# Designing a helical minibinder against SaV-like

The target is SaV-like, shown here as a sequence that may be one domain of the protein.

Target sequence: MSDNINPDHYKAGGVETIDYLRAKLSPEEFLGFCKGNVIKYASRALLKGGAEDYAKAAWYASWLAGEDPRAKP

Starting binder sequence: SSEEASSREEEDEEEERTERIKALPPLIRADEKLSKIIDKLAAMISDAKKDGDDSRKKRRIERYIARMELLKESREELQEIIEQFKKEIDD

Modelled complex:
């Protein structure tokens, strides 16, 4: 813990939260996190609408399937 | 004005429909990929059973089964979401 690790700094300092979670969570835990976010954003989109939440649901669904949505062809 | 308000509502609805349509292919691809991973796990389980039954092999088989069940549950949720998104497009 002597390497200037600060959770708030990491969130602000350029390490995306998803990469941190992949490193800290077991494979099964990460799948659960991704599944939970697919459900969360899909449910919110269906109840309230909002273009962003549809895109977020798809984003986490790619992670759930083991694909990084930030990768482009 | 009521024309401006009506026009903005139409643009918002079109944007949401566009985003629902855009979200379906990656959701469907994720479901298809999970299916392939499950098939691969099933083949790995079958192969692991061929050489008898020791405690290390048994633990590996148990891990494969647990992961396969988790993925099957994830597919069920994903398929339900896909059907709901399709329903919203048709409406």

The structures and every effect on binding described here were computed with a structure prediction model, not measured.

## 1. Phe85 to Lys with Glu88 to Ser

The first design changed two residues on the binder's second helix. In the starting binder, Phe85 lay against the target's Ala42, Leu46 and Tyr54, while Glu88, one helical turn further on, also touched Leu46. The substitutions were Phe85 to Lys and Glu88 to Ser.

The pair was predicted to weaken binding greatly, so the starting binder remained the working design. The model no longer placed the binder reliably, and no new contacts can be described. A likely reason is that a charged lysine is a poor replacement for an aromatic ring among nonpolar side chains, though the share of Glu88 to Ser is unknown.

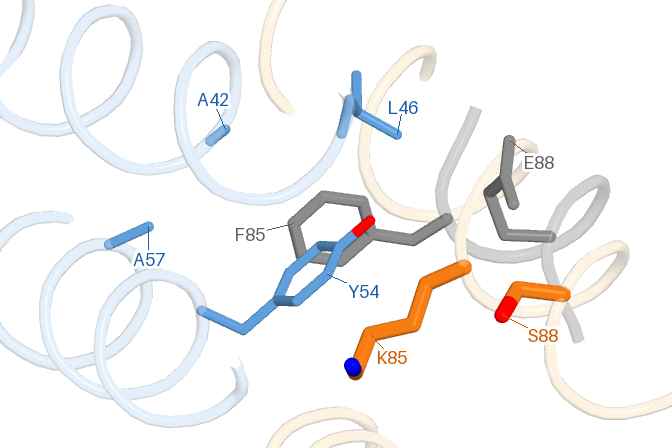
The Phe85 to Lys and Glu88 to Ser substitutions, with the old side chains in gray, the new ones in orange and target residues Ala42, Leu46, Tyr54 and Ala57 in blue. Here and below, any dashes link polar atoms that lie close in one sampled model; the text counts only contacts that most of the models share.

## 2. Gln84 to Glu

Gln84 sits beside Phe85 on the second helix and rested against the target's Leu46. Substituting Glu kept the side chain's length but exchanged a neutral amide for a negative charge.

Predicted binding was essentially unchanged, and Gln84 stayed in the working design. Glu84 still touched Leu46, and the binder's Glu16 gained a contact with Tyr54. The similar size of the two side chains probably explains why the contact survived.

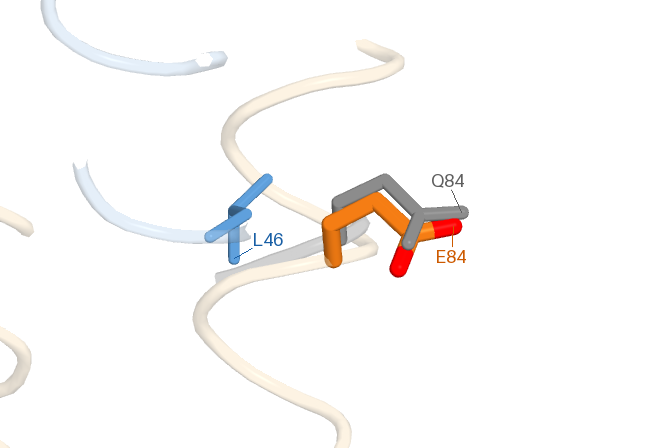
The Gln84 to Glu substitution beside target residue Leu46.

## 3. Glu15 to Ser with Glu77 to Arg

This design made one change on each helix. Glu15, on helix 1, touched the target's Ala51; Glu77, on helix 2, lay against Lys35 and Ile39. They became Ser and Arg respectively.

The double substitution was predicted to destabilize the complex severely, and neither change was carried forward. The binder could not be placed with confidence, so the new side chains' contacts are unknown. Arg77 would bring a positive charge towards the target's Lys35, and repulsion there may have contributed. The two effects cannot be separated.

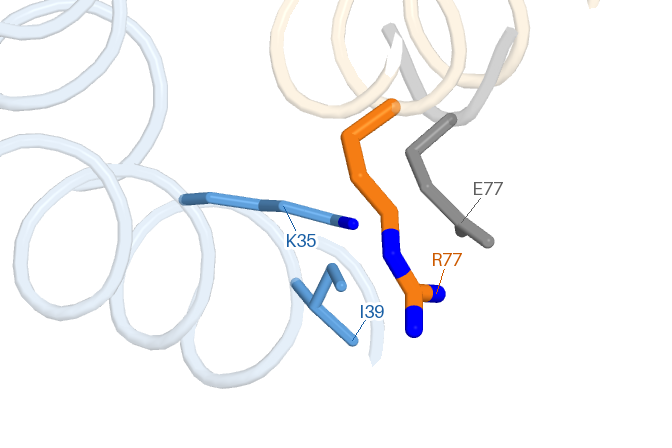
The Glu77 to Arg substitution, with the variant laid onto the earlier design's pose, near target residues Lys35 and Ile39.

## 4. Glu19 to Leu with Leu70 to Arg

Glu19 on helix 1 contacted Ala51 and Tyr54 of the target. Leu70 on helix 2 lay against Glu28 and Leu31. The substitutions, Glu19 to Leu and Leu70 to Arg, replaced a charged residue with a nonpolar one on the first helix and did the reverse on the second.

This design ranked far worse, and the working design was left as it was. Once more the model gave no dependable placement. Arg70 could in principle have paired with the target's acidic Glu28, so simple charge matching does not account for the result, and the earlier contacts do not show which substitution did the damage.

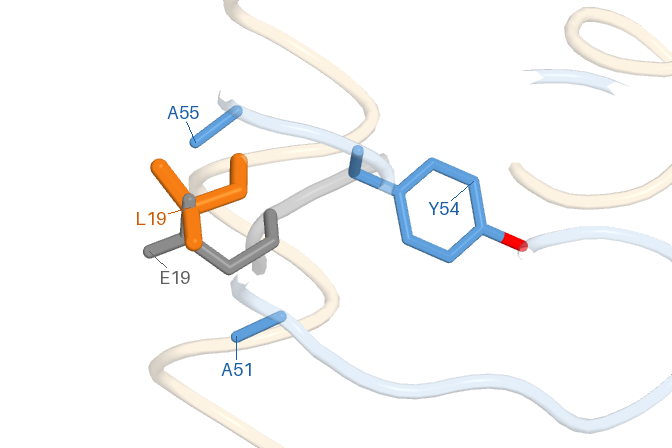
The Glu19 to Leu substitution near target residues Ala51, Tyr54 and Ala55.

## 5. Leu71 to Tyr

Leu71, on helix 2, sat at the margin of the interface, with only a marginal contact to the target's Leu31. The substitution to Tyr introduced an aromatic ring carrying a hydroxyl group.

Predicted binding was far stronger, and Tyr71 entered the working design. The new side chain formed a hydrogen bond to the target's Glu28. Helix 1 also changed its contacts: Glu16 now reached Tyr54, Ala23 exchanged Tyr54 for Ala58, and Pro26 gained Ala61, while Glu19 lost Tyr54 and Ala30 lost Ala61. The likeliest reason for the gain is the hydrogen bond, which leucine cannot make.

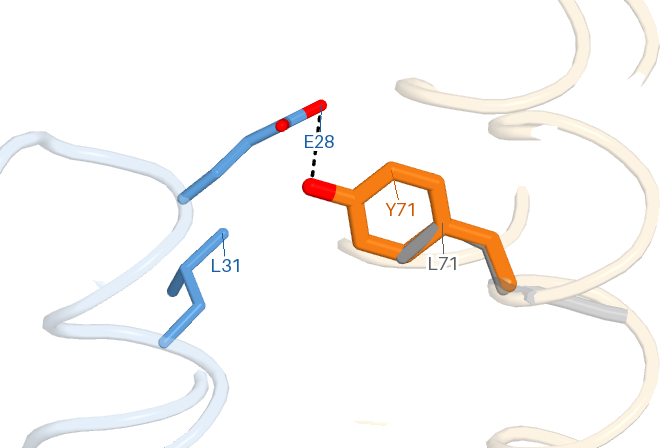
The Leu71 to Tyr substitution, with the old binder laid onto the new pose, near target residues Glu28 and Leu31.

## 6. Glu19 to Gly with Arg20 to Tyr

Two neighbors on helix 1 were changed next. In the working design, Glu19 touched the target's Ala51 and Arg20 lay against Tyr54. Glycine took the first position and tyrosine the second.

The complex was predicted to be much less stable, and both original residues were retained. Tyr20 kept the contact with Tyr54 and added one with Leu46, but Gly19 made only a slight approach to Tyr54. Elsewhere, Glu16 lost Gly49, Ala23 lost Ala58 and Leu78 lost Leu64. Glycine's lack of a side chain, the bulk of tyrosine, or both may have disturbed the fit; this pair cannot say which.

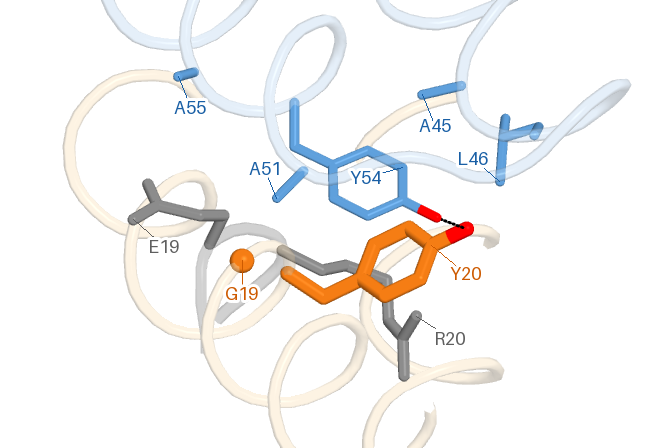
The Glu19 to Gly and Arg20 to Tyr substitutions near target residues Ala45, Leu46, Ala51, Tyr54 and Ala55.

## 7. Glu19 to Gln with Leu78 to Gly

Glu19 was also tested with a more conservative change, to Gln, alongside Leu78 to Gly on helix 2. Glu19 touched Ala51 of the target, and Leu78 touched Leu64.

Together the substitutions had almost no effect on predicted binding, and the working design kept Glu19 and Leu78. Gln19 preserved the contact with Ala51, whereas Gly78 had no lasting contact with the target. Gln is close to Glu in size, which fits the preserved contact and suggests that a negative charge at position 19 is not essential. The contact from Leu78 to Leu64 seems to have mattered little, unless the two changes offset each other.

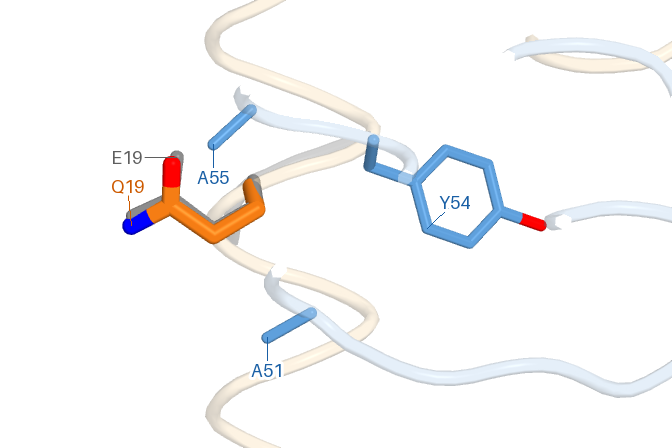
The Glu19 to Gln substitution near target residues Ala51, Tyr54 and Ala55.

## 8. Ala30 to Arg

Ala30 lies on helix 1, where it touched the target's Leu64 and Ala65. Substituting Arg put a long, positively charged side chain in place of a single methyl group.

The design ranked far worse, and Ala30 stayed. No reliable position for the binder emerged, so the path of the arginine cannot be described. The probable cause is size, perhaps joined by charge: a small residue that sat against Leu64 and Ala65 leaves little room for a much larger one.

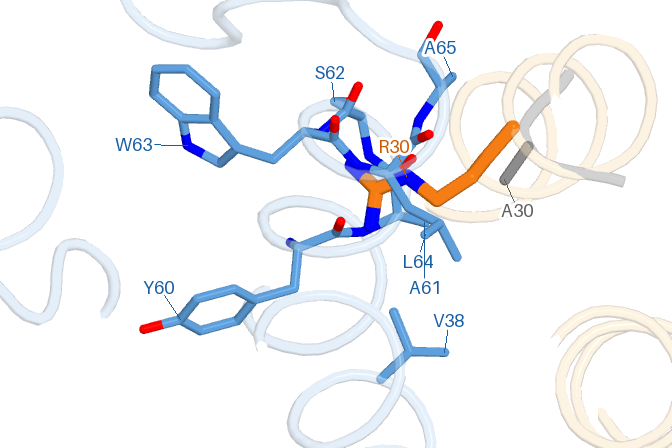
The Ala30 to Arg substitution, with the variant laid onto the earlier design's pose, near target residues Val38, Tyr60, Ala61, Ser62, Trp63, Leu64 and Ala65.

## 9. Pro26 to Asp

Pro26, also on helix 1, contacted Ala58, Ala61 and Ser62, a stretch of small residues on the target. It was replaced by Asp, which is compact too, but negatively charged.

Predicted binding was far weaker, so the working design kept its proline. Asp26 did find a partner, forming a salt bridge with the target's Lys72. Ala30 gained Ala61, and Leu34 gained Leu64 and Ala65, but Ala23 lost Ala58, Leu27 lost Ala61 and Arg29 no longer packed against Glu67. A charged group is probably a poor substitute for proline's nonpolar surface beside the alanines, and the new salt bridge did not make up for it.

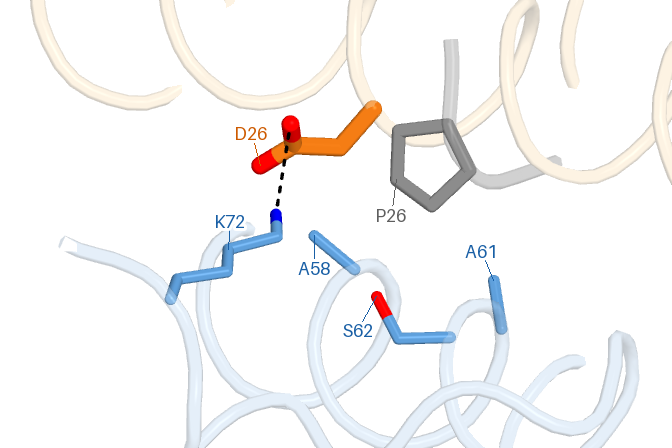
The Pro26 to Asp substitution near target residues Ala58, Ala61, Ser62 and Lys72.

## 10. Glu15 to Leu with Glu16 to Ile

Two adjacent acidic residues on helix 1 were exchanged for nonpolar ones. Glu15 touched the target's Ala51. Glu16 lay against Gly49, Gly50 and Tyr54, and its side chain hydrogen-bonded to the backbone of Gly50. The substitutions were Glu15 to Leu and Glu16 to Ile.

This design was predicted to bind far worse, and both glutamates remained. Leu15 still touched Ala51, and Ile16 touched Gly50, Ala51 and Tyr54. Arg20 gained a hydrogen bond to Tyr54, while Leu78 lost Leu64. Isoleucine cannot replace the hydrogen bond from Glu16 to the loop, a likely part of the loss, although the contribution of Leu15 was not isolated.

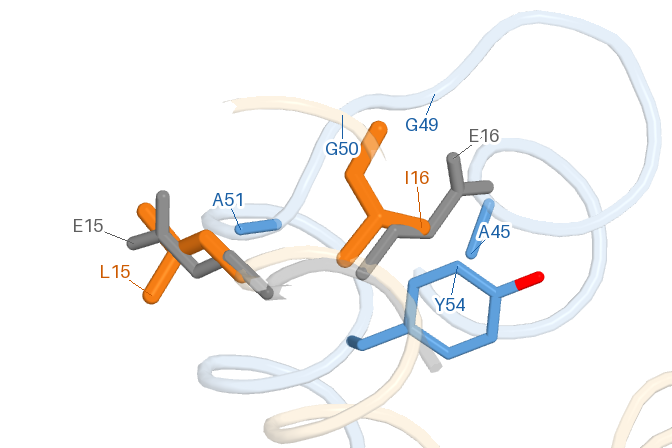
The Glu15 to Leu and Glu16 to Ile substitutions near target residues Ala45, Gly49, Gly50, Ala51 and Tyr54.

## 11. Ala23 to Arg

Ala23 occupies the middle of helix 1's contact surface, where it met the target's Ala58. The substitution to Arg added both length and positive charge.

It was predicted to destabilize the complex strongly, and Ala23 was retained. Arg23 lay against Tyr54 and Ala55 instead of Ala58. Ala30 gained Ala61 and Tyr71 gained Leu31, but Pro26 lost Ala61 and Ser62, and Arg29 lost its packing against Glu67. The larger side chain probably could not fit where alanine had met alanine, at the expense of neighboring contacts.

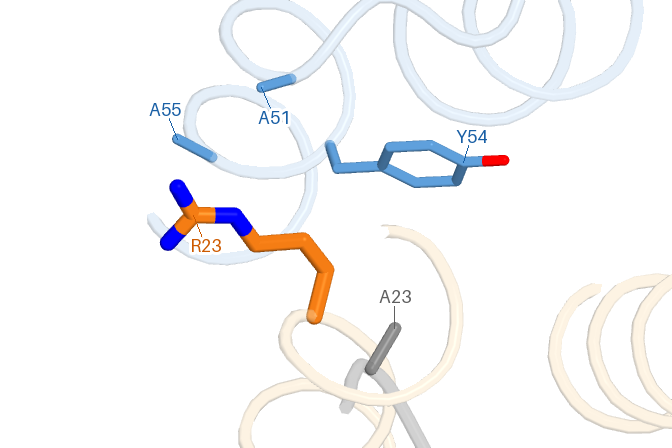
The Ala23 to Arg substitution, with the old binder laid onto the new pose, near target residues Ala51, Tyr54 and Ala55.

## 12. Pro26 to Glu with Arg67 to Tyr

Position 26 was changed again, this time to Glu, together with Arg67 to Tyr on helix 2. Pro26 touched Ala58, Ala61 and Ser62 of the target, while Arg67 formed a salt bridge with Glu28.

The pair ranked far worse, and the working design was unchanged. The prediction gave no trustworthy arrangement of the two chains. Tyr67 has no positive charge with which to keep the salt bridge, and Glu26 puts a charge beside small, largely nonpolar residues. Either could have hurt, and the result does not divide the blame.

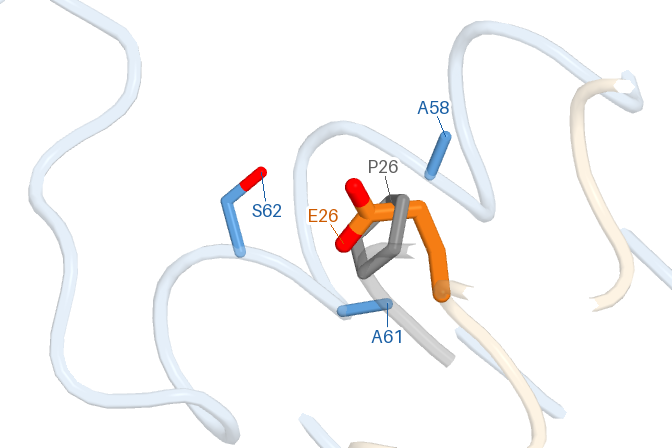
The Pro26 to Glu substitution near target residues Ala58, Ala61 and Ser62.

## 13. Arg20 to Glu

Arg20 on helix 1 lay against the target's Tyr54. This substitution, made alone, reversed its charge by introducing Glu.

Predicted binding fell sharply, and Arg20 stayed in place. Glu20 touched both Ala51 and Tyr54, yet the binder as a whole shifted. Ala23 moved from Ala58 to Tyr54, Leu27 gained Ala58, Ala30 gained Ala61, Glu16 lost Tyr54 and Pro26 lost Ala61. A possible reason is the added negative charge on a stretch of helix that already carries Glu15, Glu16 and Glu19; the local contacts alone would not have foretold the loss.

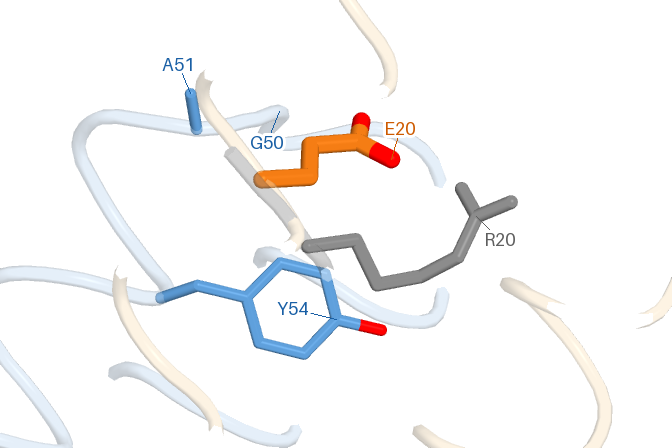
The Arg20 to Glu substitution, with the old binder laid onto the new pose, near target residues Gly50, Ala51 and Tyr54.

## 14. Pro26 to Met

The third substitution at position 26 was an uncharged one. Pro26, in contact with Ala58, Ala61 and Ser62, was replaced by Met, which is nonpolar but longer and more flexible.

The methionine design was predicted to bind much worse, and proline was kept. Met26 retained Ala58 and Ser62 but not Ala61. Ala30 exchanged Ala65 for Ala61, Arg29 lost its packing against Glu67, and Leu78 lost Leu64. Nonpolar character was evidently not enough in the model; the longer side chain probably fits less well against these small target residues.

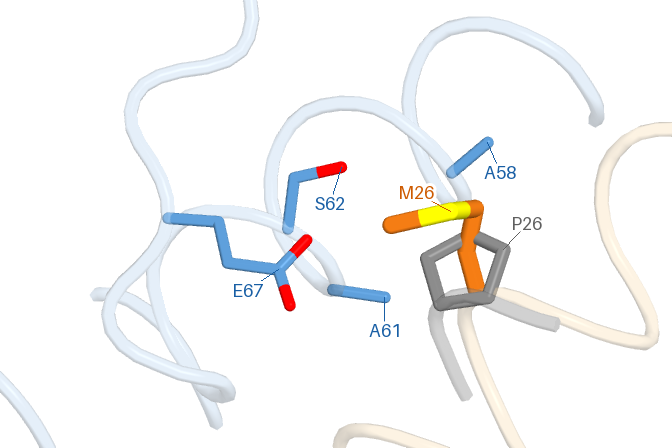
The Pro26 to Met substitution near target residues Ala58, Ala61, Ser62 and Glu67.

## 15. Arg20 to Thr with Leu70 to Met

Arg20, still resting on the target's Tyr54, was changed to Thr, a smaller and uncharged residue. At the same time Leu70 on helix 2, which had no lasting contact in the working design, became Met.

The pair was predicted to strengthen binding, a plain gain, and both substitutions were carried forward. Thr20 kept the contact with Tyr54, and Met70 came only marginally close to Glu28. These modest changes do not explain the improvement, nor can it be assigned to one residue. They do show that position 20 needs no positive charge to touch Tyr54.

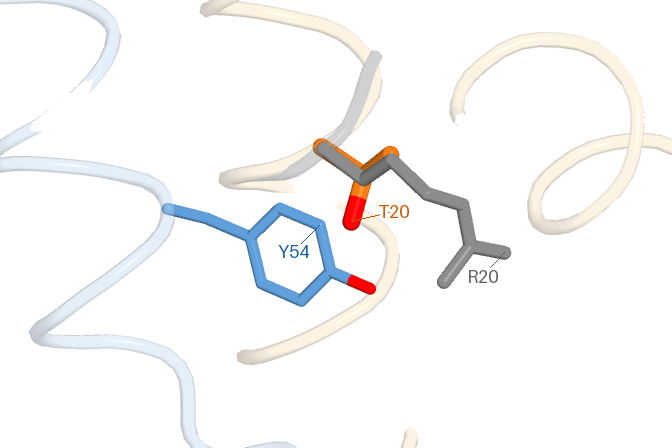
The Arg20 to Thr substitution beside target residue Tyr54.

## 16. Glu14 to Lys

Glu14 lies on helix 1 but had no steady contact with the target. Its substitution by Lys reversed the charge at that position.

Predicted binding stayed about level, and Glu14 remained in the working design. Lys14 made no steady contact either. Distance from the target is the simplest explanation for the small effect.

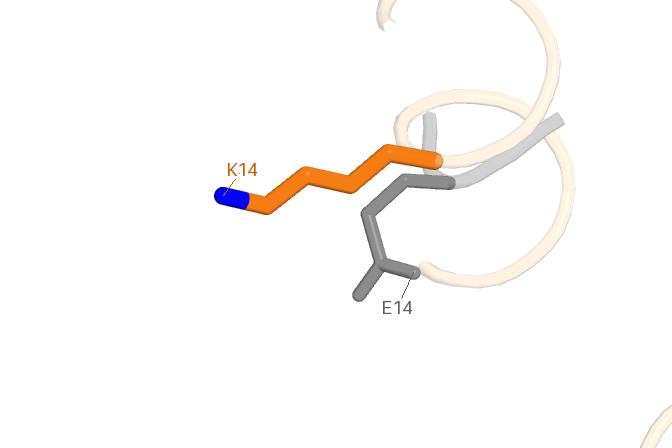
The Glu14 to Lys substitution, with no target residue close enough to be drawn.

## 17. Glu4 to Phe

Glu4, near the start of the binder, was likewise out of steady contact with the target. The substitution to Phe replaced a charged side chain with a large aromatic one.

The two designs ranked about equally, and Glu4 was kept. Phe4 found no lasting contact. An aromatic ring can add to an interface only where it has something to touch, which probably accounts for the lack of effect.

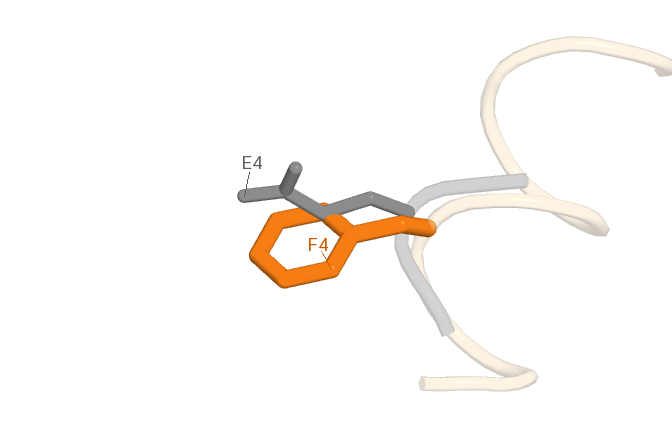
The Glu4 to Phe substitution, with no target residue close enough to be drawn.

## 18. Ala23 to Ile with Tyr71 to Phe

The last design paired Ala23 to Ile on helix 1 with Tyr71 to Phe on helix 2. Ala23 touched the target's Ala58, and Tyr71 held its hydrogen bond to Glu28.

Together they were predicted to weaken binding greatly, and neither was adopted. The model did not settle on a dependable pose. Phe71 keeps the ring but lacks the hydroxyl needed for the hydrogen bond, while Ile23 is bulkier than alanine. Both are plausible causes, and the pair does not separate them.

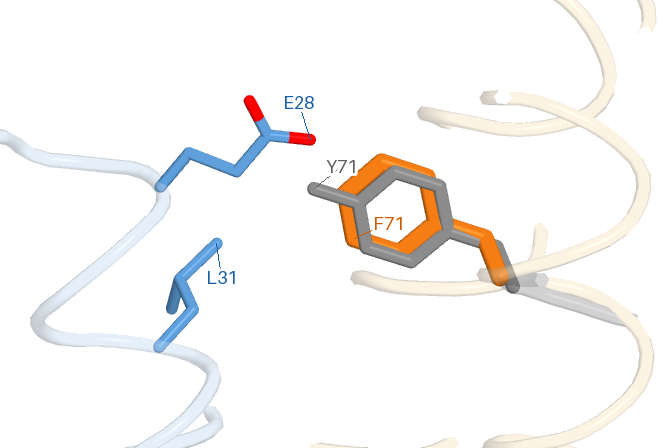
The Tyr71 to Phe substitution, with the variant laid onto the earlier design's pose, near target residues Glu28 and Leu31.

## The final design

The best design overall was the one carrying Leu71 to Tyr, Arg20 to Thr and Leu70 to Met. It was predicted to bind far better than the starting binder.

Final binder sequence: SSEEASSREEEDEEEERTETIKALPPLIRADEKLSKIIDKLAAMISDAKKDGDDSRKKRRIERYIARMEMYKESREELQEIIEQFKKEIDD

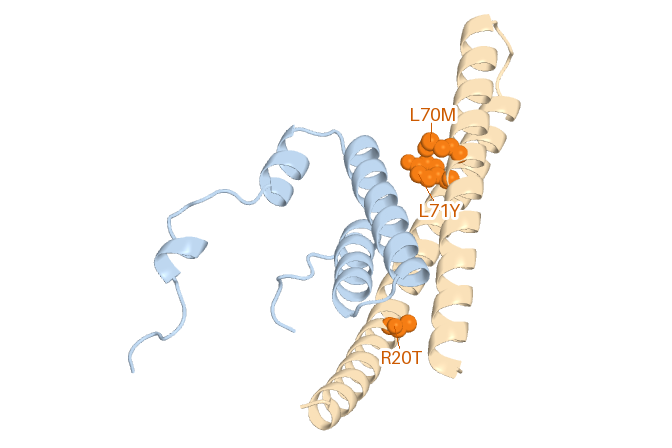
The whole final complex, with the target in pale blue, the binder in pale orange and the side chains that differ from the starting binder as orange spheres.

## What this target wants from a binder

The predictions favor two binder helices with different tasks. Helix 1 needs small residues where it meets the target's alanine-rich surface. Ala23 and Ala30 face Ala58, Leu64 and Ala65, and arginine at either position was predicted to be very harmful. Isoleucine at 23 also failed, though only alongside the loss of Tyr71. Pro26 looks especially demanding: Asp and Met each failed alone, and Glu failed in a pair, so both charge and extra length are best avoided there.

At the glycine loop, the predictions favor keeping Glu16, whose side chain hydrogen-bonds to the backbone of Gly50, although its replacement was tested only together with that of Glu15. Position 19 appears to tolerate Gln. Position 20, against Tyr54, accepts Thr in the best design but not Glu; Tyr failed there only in company with Gly19.

On helix 2, the favored residue at position 71 is Tyr, with its hydrogen bond to Glu28. Arg67 offers that same glutamate a salt bridge and is sensibly kept, though its value was not isolated. Phe85 supplies an aromatic surface for Ala42, Leu46 and Tyr54, and a lysine there is a poor prospect. Near the target's Lys35, a positive charge at position 77 is a risk, again judged only from a pair. Gln84 can become Glu with little predicted change, and substitutions at positions 4 and 14, away from the target, offered no gain.